Client: The target is a DAGKc domain-containing protein from Hyphomonadaceae: MKFSVIVNTRSGSVPDNGDVLISEELTGLGHEFDIYSVEGADLEDVWKQQDLTGCDGIIVWGGDGTISFVLSHACRADIPVLPLPGGTMNLLPKHIHGNDCEWRDCLSNALENRQTKSLAGMQIEDQMCYVGVLIGRLTRLAHSREHLRTGAVGSAVETLVGNDVLNLKTRLEVQGEDENWDATALGIFVPEDDTPGLDIASIDPDNLAQLVEMSVESLIGNWKTANGVEHRTVREIDIATKDDKPVSVTLDGEPRELKSPFSIAFRPEAATVWSARN

The starting design is a 63-residue minibinder: MRTTYNIDDAYLAANNITIRVEIEPEKVTVFEVQQKDGKTYRLRYTFKRFPDGSLLLLKIRGS

The two are predicted to dock like this:
């Protein structure tokens, strides 16, 4: 097969020579390729430089932000994607390949299967998410842990001492298909199976202390079994804050602020991927 | 990351690798051919060349 390959060598777990390493693996597997290195270059510029003529797919090795960029652009080009774990959280590779994905094993196993599958997503305004969205208090906890991981201990301590992690003053008004409800925080997840809708977890304020100890990664992996979480399945919802202030969110693990109101819609065919599963 | 490209003739000979290098003011291209296990592997490396002579690897093509 022939692949266009994007390697972000600035990602946390991609080796400095990651482009050379993956060239050796693809050569050993008998594939043709064009490997593009991203080292401070704009992903948009790298995307435009690709010659996709006669390519069977795109391989992307990088963090969740790099993978998400390629998935959304490759969907518009109708080209399958093989994402490889190259970041710190690796939410997208874990969602697609499983929790124990190593980049060499993912590469060889996914390409040996020679089968693509549809990857569902959720559209939030003009952005696509493929794993999960956290809204409200949970996003503050994710920011604090990221500061500790990057060595910004002073910023993480300031966040924790400020008690913003424990303060539940933001009220979310959720308009679903058949019902409306209020929440202080939401988790919205793309199902791993063929379920035709988004799994929505509404967090009961009385159980928040239990959830404060969870990481974004652990919450995404374990949300269905968490105590004090109400579950709904919907294809489309509208979310607003009572005060119309911007709300903190985590989009596939990436911190953002969104203006109120905003909509979330299920997309059953948001990308085509190779998976190392099976 | 920018780096200096080094050629190790003993390594190339030991691994049945031949190279050709094309140097331009802003670009260096390396054409590599390796014979291994009865097969021929062809690689093309494209580097950006900076005024100080340092190189940034942009692209690897395998055929």
């Amino acid at each position: 097969m022939k692949f266009s390959v994007i390697v972000n060598t600035r990602s946390g777990s991609v080796p400095d020579n990651g482009d050379v390493l993956i060239s050796e693996e693809l050569t050993g597997l008998g594939h043709e390729f064009d490997i593009y290195s991203v080292e401070g270059a704009d992903l948009e510029d790298v995307w435009k430089q690709q010659d996709l003529t006669g390519c069977d797919g795109i391989i992307v090795w990088g963090g969740d932000g790099t993978i998400s960029f390629v998935l959304s652009h490759a969907c518009r080009a109708d080209i399958p994607v093989l994402p490889l774990p190259g970041g710190t959280m690796n939410l997208l590779p874990k969602h697609i390949h499983g929790n124990d994905c190593e980049w060499r094993d993912c590469l060889s196993n996914a390409l040996e299967n020679r089968q693509t599958k549809s990857l569902a997503g959720m559209q939030i305004e003009d952005q696509m998410c493929y794993v999960g969205v956290l809204i409200g208090r949970l996003t503050r906890l994710a920011h604090s842990r990221e500061h500790l991981r990057t060595g910004a201990v002073g910023s993480a301590v300031e966040t924790l001492v400020g008690n913003d992690v424990l303060n539940l003053k933001t009220r979310l008004e959720v308009q679903g298909e058949d019902e409306n409800w209020d929440a202080t925080a939401l988790g919205i997840f793309v199902p791993e199976d063929d379920t035709p809708g988004l799994d929505i977890a509404s967090i009961d304020p009385d159980n928040l202390a239990q959830l404060v100890e969870m990481s974004v990664e652990s919450l995404i992996g374990n949300w269905k079994t968490a105590n004090g979480v109400e579950h709904r399945t919907v294809r489309e919802i509208d979310i607003a804050t009572k005060d119309d202030k911007p709300v903190s969110v985590t989009l596939d693990g990436e911190p953002r602020e969104l203006k109120s109101p905003f909509s979330i819609a299920f997309r059953p065919e948001a990308a085509t991927v190779w998976s190392a599963r099976n | 990351m920018r780096t200096t490209y080094n050629i190790d003739d003993a390594y190339l000979a030991a691994n049945n690798i031949t190279i050709r290098v094309e140097i331009e003011p802003e670009k260096v291209t390396v054409f590599e051919v390796q014979q291994k296990d009865g097969k021929t592997y062809r690689l093309r490396y494209t580097f950006k060349r900076f005024p100080d002579g340092s190189l940034l690897l942009l692209k690897i093509r395998g055929s």

Where do they meet?

Consultant: Every structure and binding effect here is predicted, not measured. The binder's fourth strand pairs with a target strand, through backbone hydrogen bonds from L58, I60 and G62 to target S37, I35 and F33. Binder Y41 and I60 touch a target helix, L43 lies against target F33, and K59 and R61 form salt bridges with target D34.

Client: Is the binder variant L43->I + K59->Q bad news for binding?

Consultant: Neither good nor bad, as predicted, so the parent stays. I43 only grazes target T27 and F33, while Q59 keeps target Y36 but loses D34. Binder M1 gains contact with target D16. The salt bridge at 59 seems dispensable here.

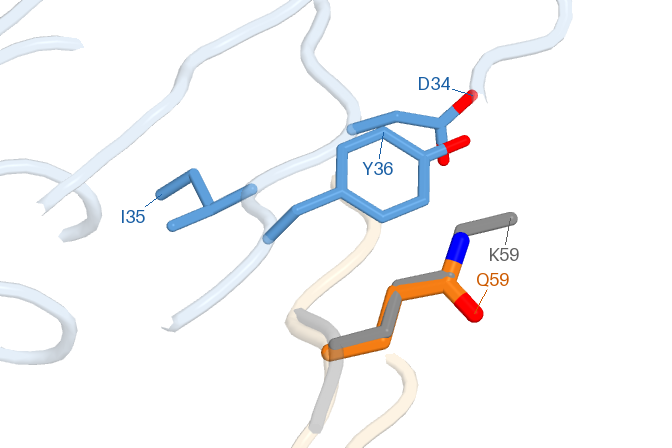
K59->Q beside target D34, I35 and Y36, with the old side chain gray, the new one orange and target residues blue. In every panel, a dashed line is a polar contact in that particular model; the text goes by what most predictions agree on, which may be fewer bonds.

Client: Sort E32->V + G62->I: stronger, weaker or no change?

Consultant: Much weaker in the prediction, with no reliable placement on the target. Binder E32 has no steady target contact, whereas G62 pairs with target F33. Isoleucine may crowd that pairing, though either mutation could be responsible.

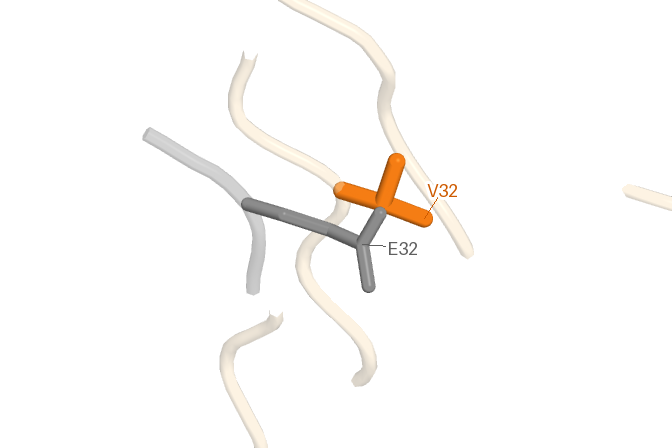
Binder E32->V, laid onto the parent's pose.

Client: Which direction does binding move with L58->W?

Consultant: Upward, by prediction, and this becomes the parent. W58 keeps the backbone bond to target S37 and adds packing against target Y36, probably because its broad ring reaches farther than leucine. Binder M1 loses its hydrogen bond to target E39.

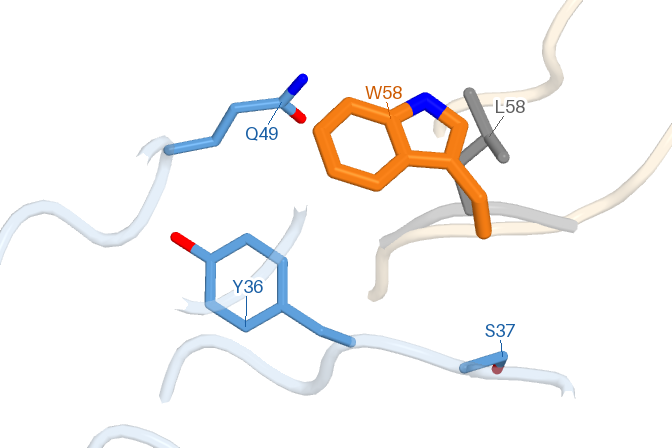
L58->W with target Y36, S37 and Q49.

Client: Is N16->G bad news?

Consultant: Yes, predicted binding falls sharply, and no dependable complex forms. Binder N16 sits in a loop without steady target contact, so the contacts don't explain this.

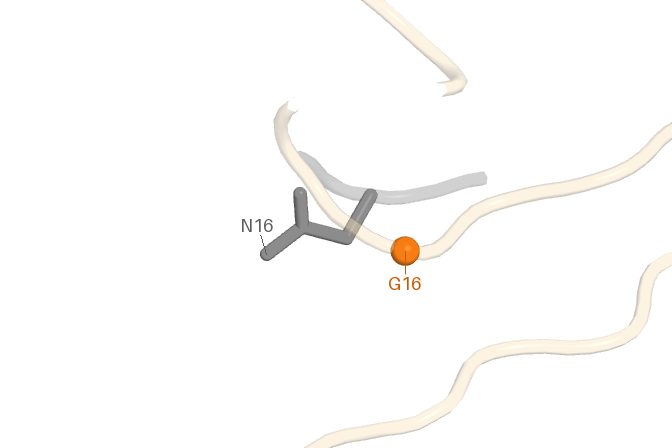
N16->G in the binder.

Client: Which bin takes N6->T + L43->H: stronger, weaker or unchanged?

Consultant: Far weaker as modelled, with the docking uncertain. Binder N6 is a loop residue with no steady partner, and L43 rests on target F33. The two effects can't be separated here.

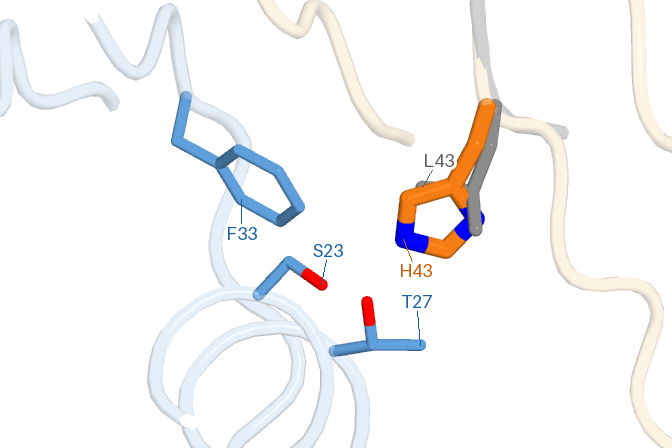
L43->H on the parent's pose, with target S23, T27 and F33.

Client: Which way does binding go with K59->I?

Consultant: Steeply downward in the prediction, leaving no credible pose. The parent's lysine lies along target D34 and Y36. Isoleucine is branched and offers the aspartate no polar group, which may explain why it fares worse than the glutamine variant.

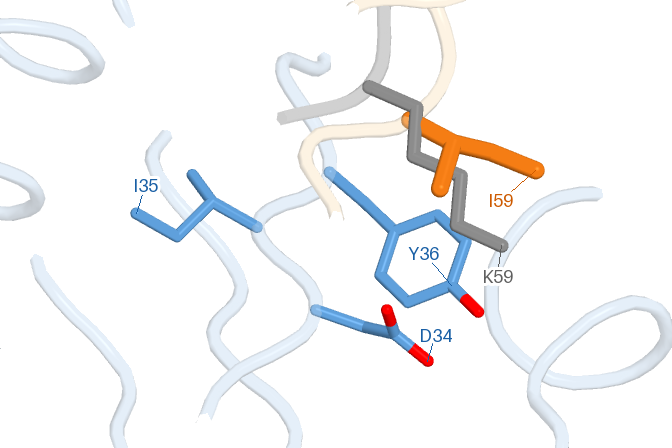
K59->I on the parent's pose, with target D34, I35 and Y36.

Client: Does K59->Y + I60->V hurt binding?

Consultant: Yes, the predicted loss is large, and the binder has no settled position. Its I60 nestles among target D19, V20, S23 and I35. Valine may underfill that space, or tyrosine may fit poorly beside target D34 and Y36.

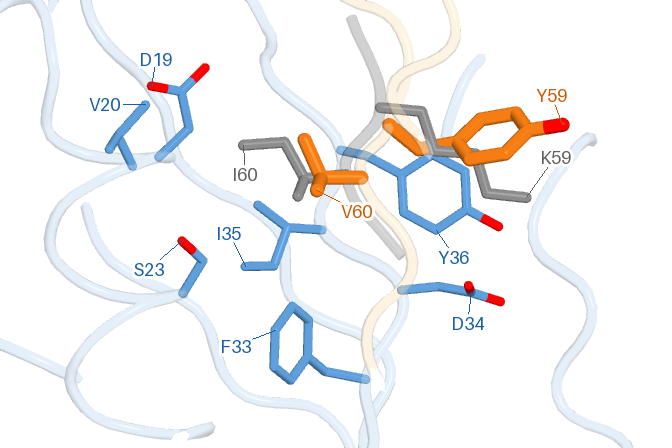
K59->Y + I60->V on the parent's pose, with target D19, V20, S23, F33, D34, I35 and Y36.

Client: Is I60->V + R61->K stronger, weaker or the same?

Consultant: Much weaker, as computed, with no trustworthy pose. Both mutations are conservative, but one trims the packing at 60 and the other replaces the arginine that bridges to target D34. Valine recurs in poor variants, though neither isolates it.

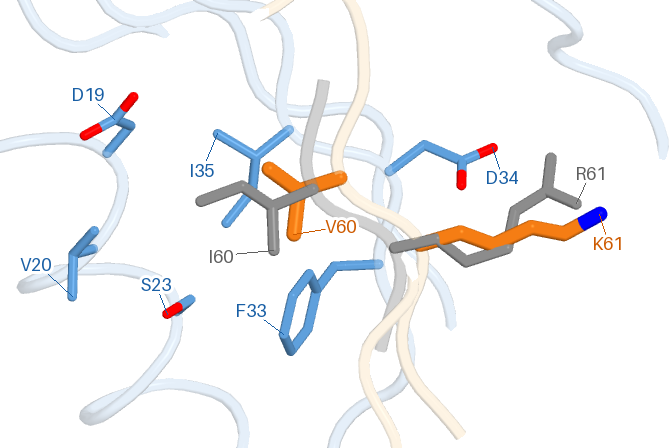
I60->V + R61->K on the parent's pose, with target D19, V20, S23, F33, D34 and I35.

Client: Where does L57->T move binding?

Consultant: Far downward in the model, with no clear placement. Binder L57 only brushes target D19 and S37, so the contacts explain little. Perhaps leucine helps hold the fourth strand in position.

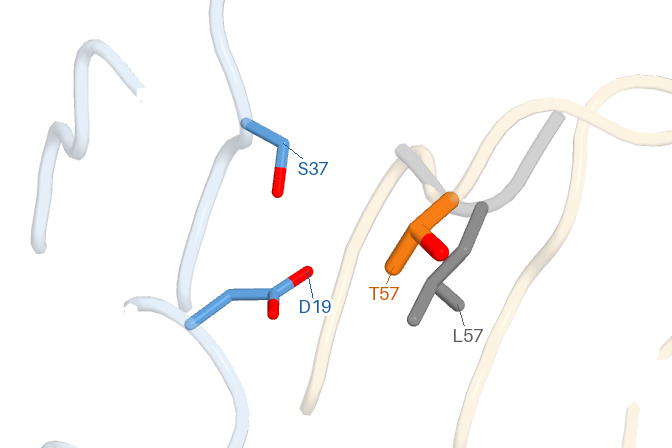
L57->T with target D19 and S37.

Client: Is Y41->T + I60->N bad news?

Consultant: Yes, very bad for predicted binding, and no convincing complex remains. Threonine may not reach target T27 as Y41 does, and asparagine puts a polar amide where I60 meets the hydrophobic target residues V20 and I35. Either could account for it.

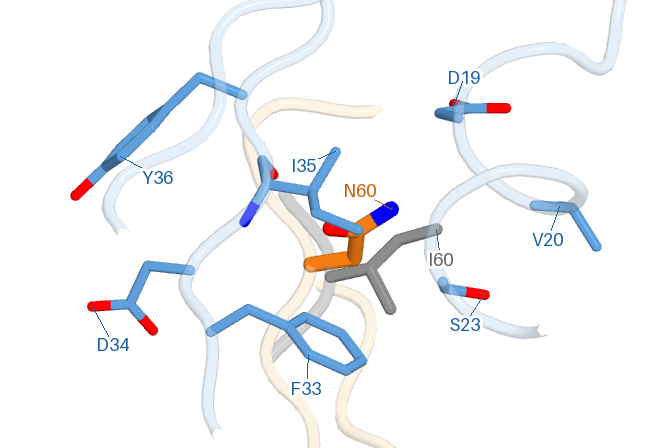
I60->N on the parent's pose, with target D19, V20, S23, F33, D34, I35 and Y36.

Client: Sort L43->H + K59->H: stronger, weaker or no change?

Consultant: Stronger, by prediction, and both join W58 in the parent. H43 still rests on target F33 and adds packing and a hydrogen bond with T27. H59 stays against target D34 and Y36 and hydrogen-bonds to D34. A polar ring plausibly suits both spots, each of which pairs an aromatic residue with a polar one, but neither mutation earns sole credit. H43 is evidently acceptable here, so its earlier poor showing may reflect N6->T or the absence of H59.

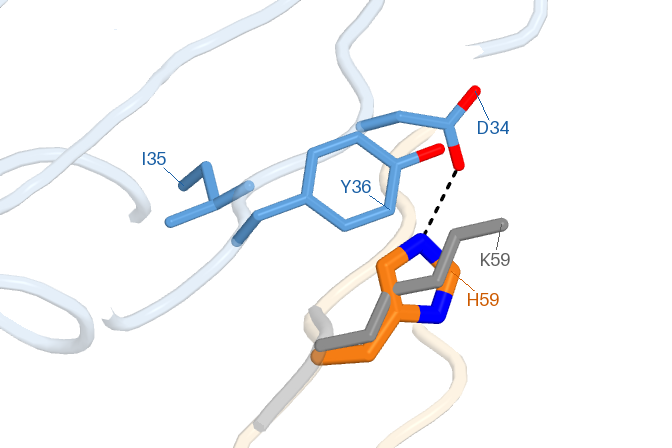
K59->H with target D34, I35 and Y36.

Client: Which direction does M1->I + R61->V take binding?

Consultant: Sharply downward, as computed, with the pose unresolved. Binder M1 touches target D16, and R61 pairs with target D34. Valine cannot form that salt bridge, a plausible cause, although the mutation at 1 may contribute.

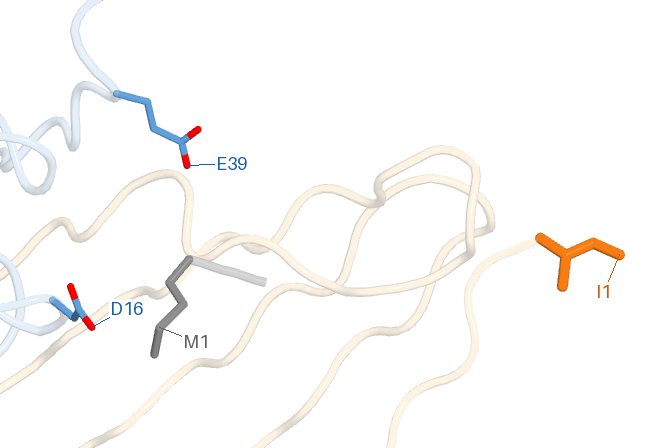
M1->I on the parent's pose, with target D16 and E39.

Client: Does I60->A harm binding?

Consultant: Yes, severely in the prediction, which finds no reliable docking. Alanine's methyl group probably cannot span the space between the target helix and target I35. This single mutation shows that the side chain at 60 matters in its own right.

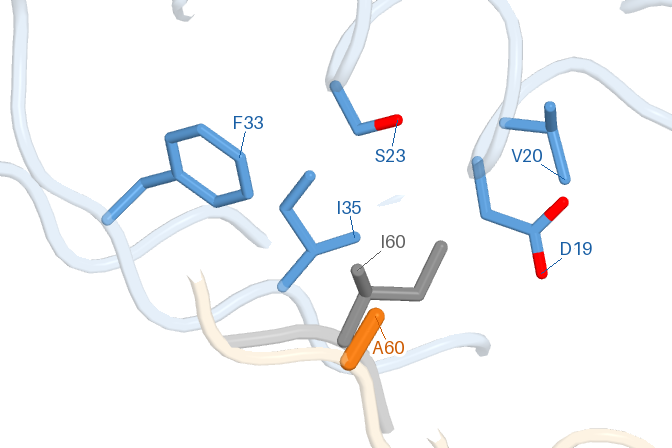
I60->A on the parent's pose, with target D19, V20, S23, F33 and I35.

Client: Stronger, weaker or unchanged for D9->T + G62->R?

Consultant: Far weaker as modelled, without a dependable pose. D9, in the binder's first helix, has no steady target contact. Arginine at 62 may be too bulky where the backbone meets target F33, echoing the isoleucine variant, but again a second mutation clouds the reading.

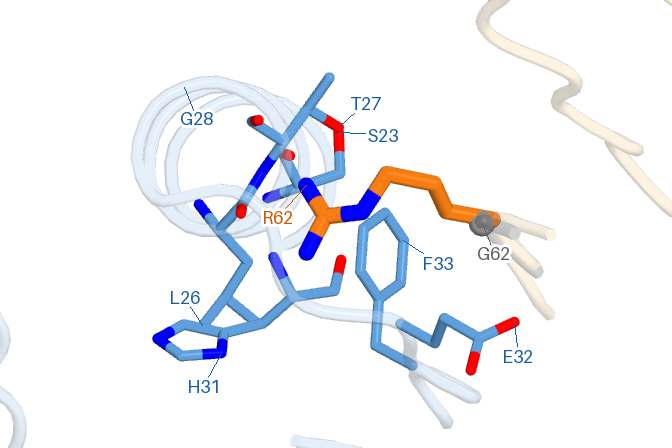
G62->R on the parent's pose, with target S23, L26, T27, G28, H31, E32 and F33.

Client: Which way does binding move with L56->N + S63->L?

Consultant: Nowhere; the prediction stays about flat, and the parent is kept. Position 56 loses a faint contact with target E39, while 63 skims target E32 with either side chain. Both seem peripheral.

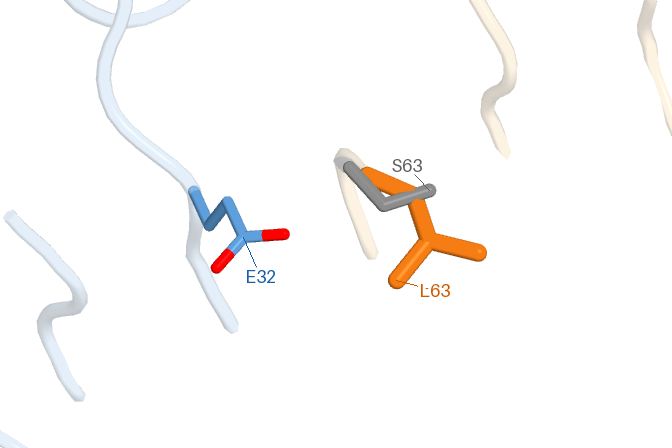
S63->L with target E32.

Client: Is T3->Y + Y5->L bad news?

Consultant: No, it's good news for predicted binding, and both loop mutations enter the parent. Unlike threonine, Y3 lightly touches target N17, D19 and V20. Position 5 has no steady contact before or after. Such faint contacts don't fully explain the gain or show which mutation supplies it.

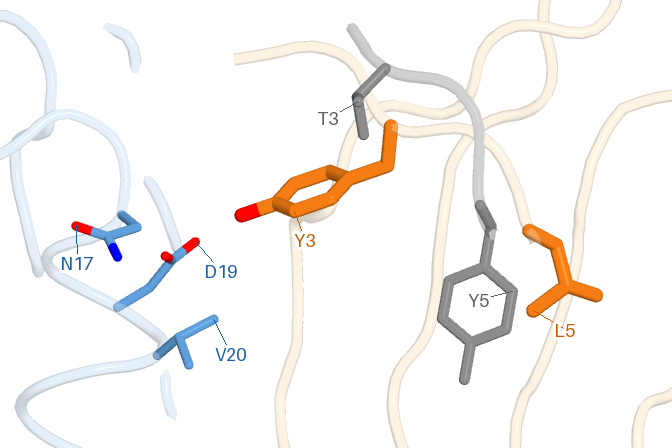
T3->Y + Y5->L with target N17, D19 and V20.

Client: Which bin takes H43->A + G62->P?

Consultant: Much weaker, by prediction, with no credible complex. Alanine lacks the ring that meets target T27 and F33. Proline has no backbone NH and may distort the strand pairing with target F33. Either loss could suffice.

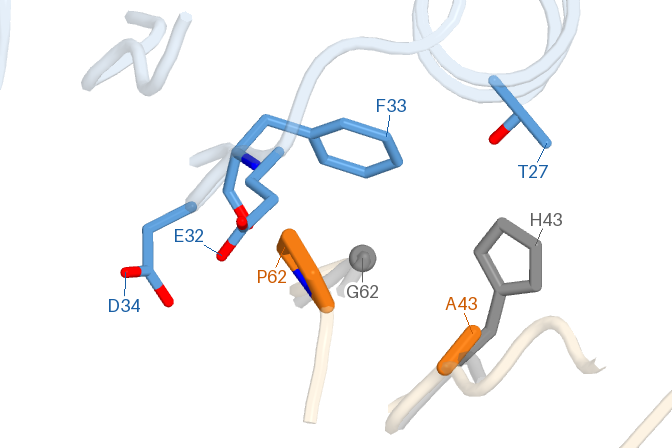
H43->A + G62->P on the parent's pose, with target T27, E32, F33 and D34.

Client: Which design ranks best overall?

Consultant: The one carrying T3->Y + Y5->L + L43->H + L58->W + K59->H. It ranks far above the start, with a confidently predicted interface: MRYTLNIDDAYLAANNITIRVEIEPEKVTVFEVQQKDGKTYRHRYTFKRFPDGSLLLWHIRGS

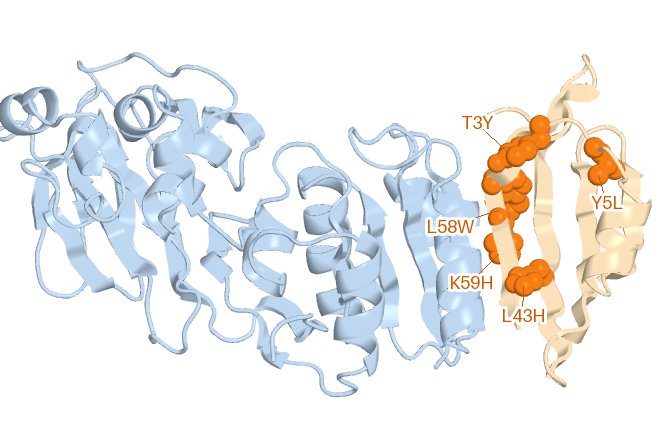
The final complex, with the target pale blue, the binder pale orange and side chains that differ from the start as orange spheres.

Client: What does this target want from a binder?

Consultant: The predictions favor a strand that pairs with target F33, I35 and S37. Along it, they favor tryptophan at 58 against target Y36, a polar residue such as histidine at 59, isoleucine at 60 against the target helix, and probably arginine at 61 for target D34 and glycine at 62. On the neighboring strand, Y41 and H43 cover target T27, with H43 also meeting F33. In the loop, Y3 and L5 are favored as a pair.

They argue against alanine at 60, isoleucine at 59 and, on evidence from paired mutations only, valine or asparagine at 60 and replacing R61 or G62. They also favor keeping binder N16 and L57, although neither makes much contact with the target.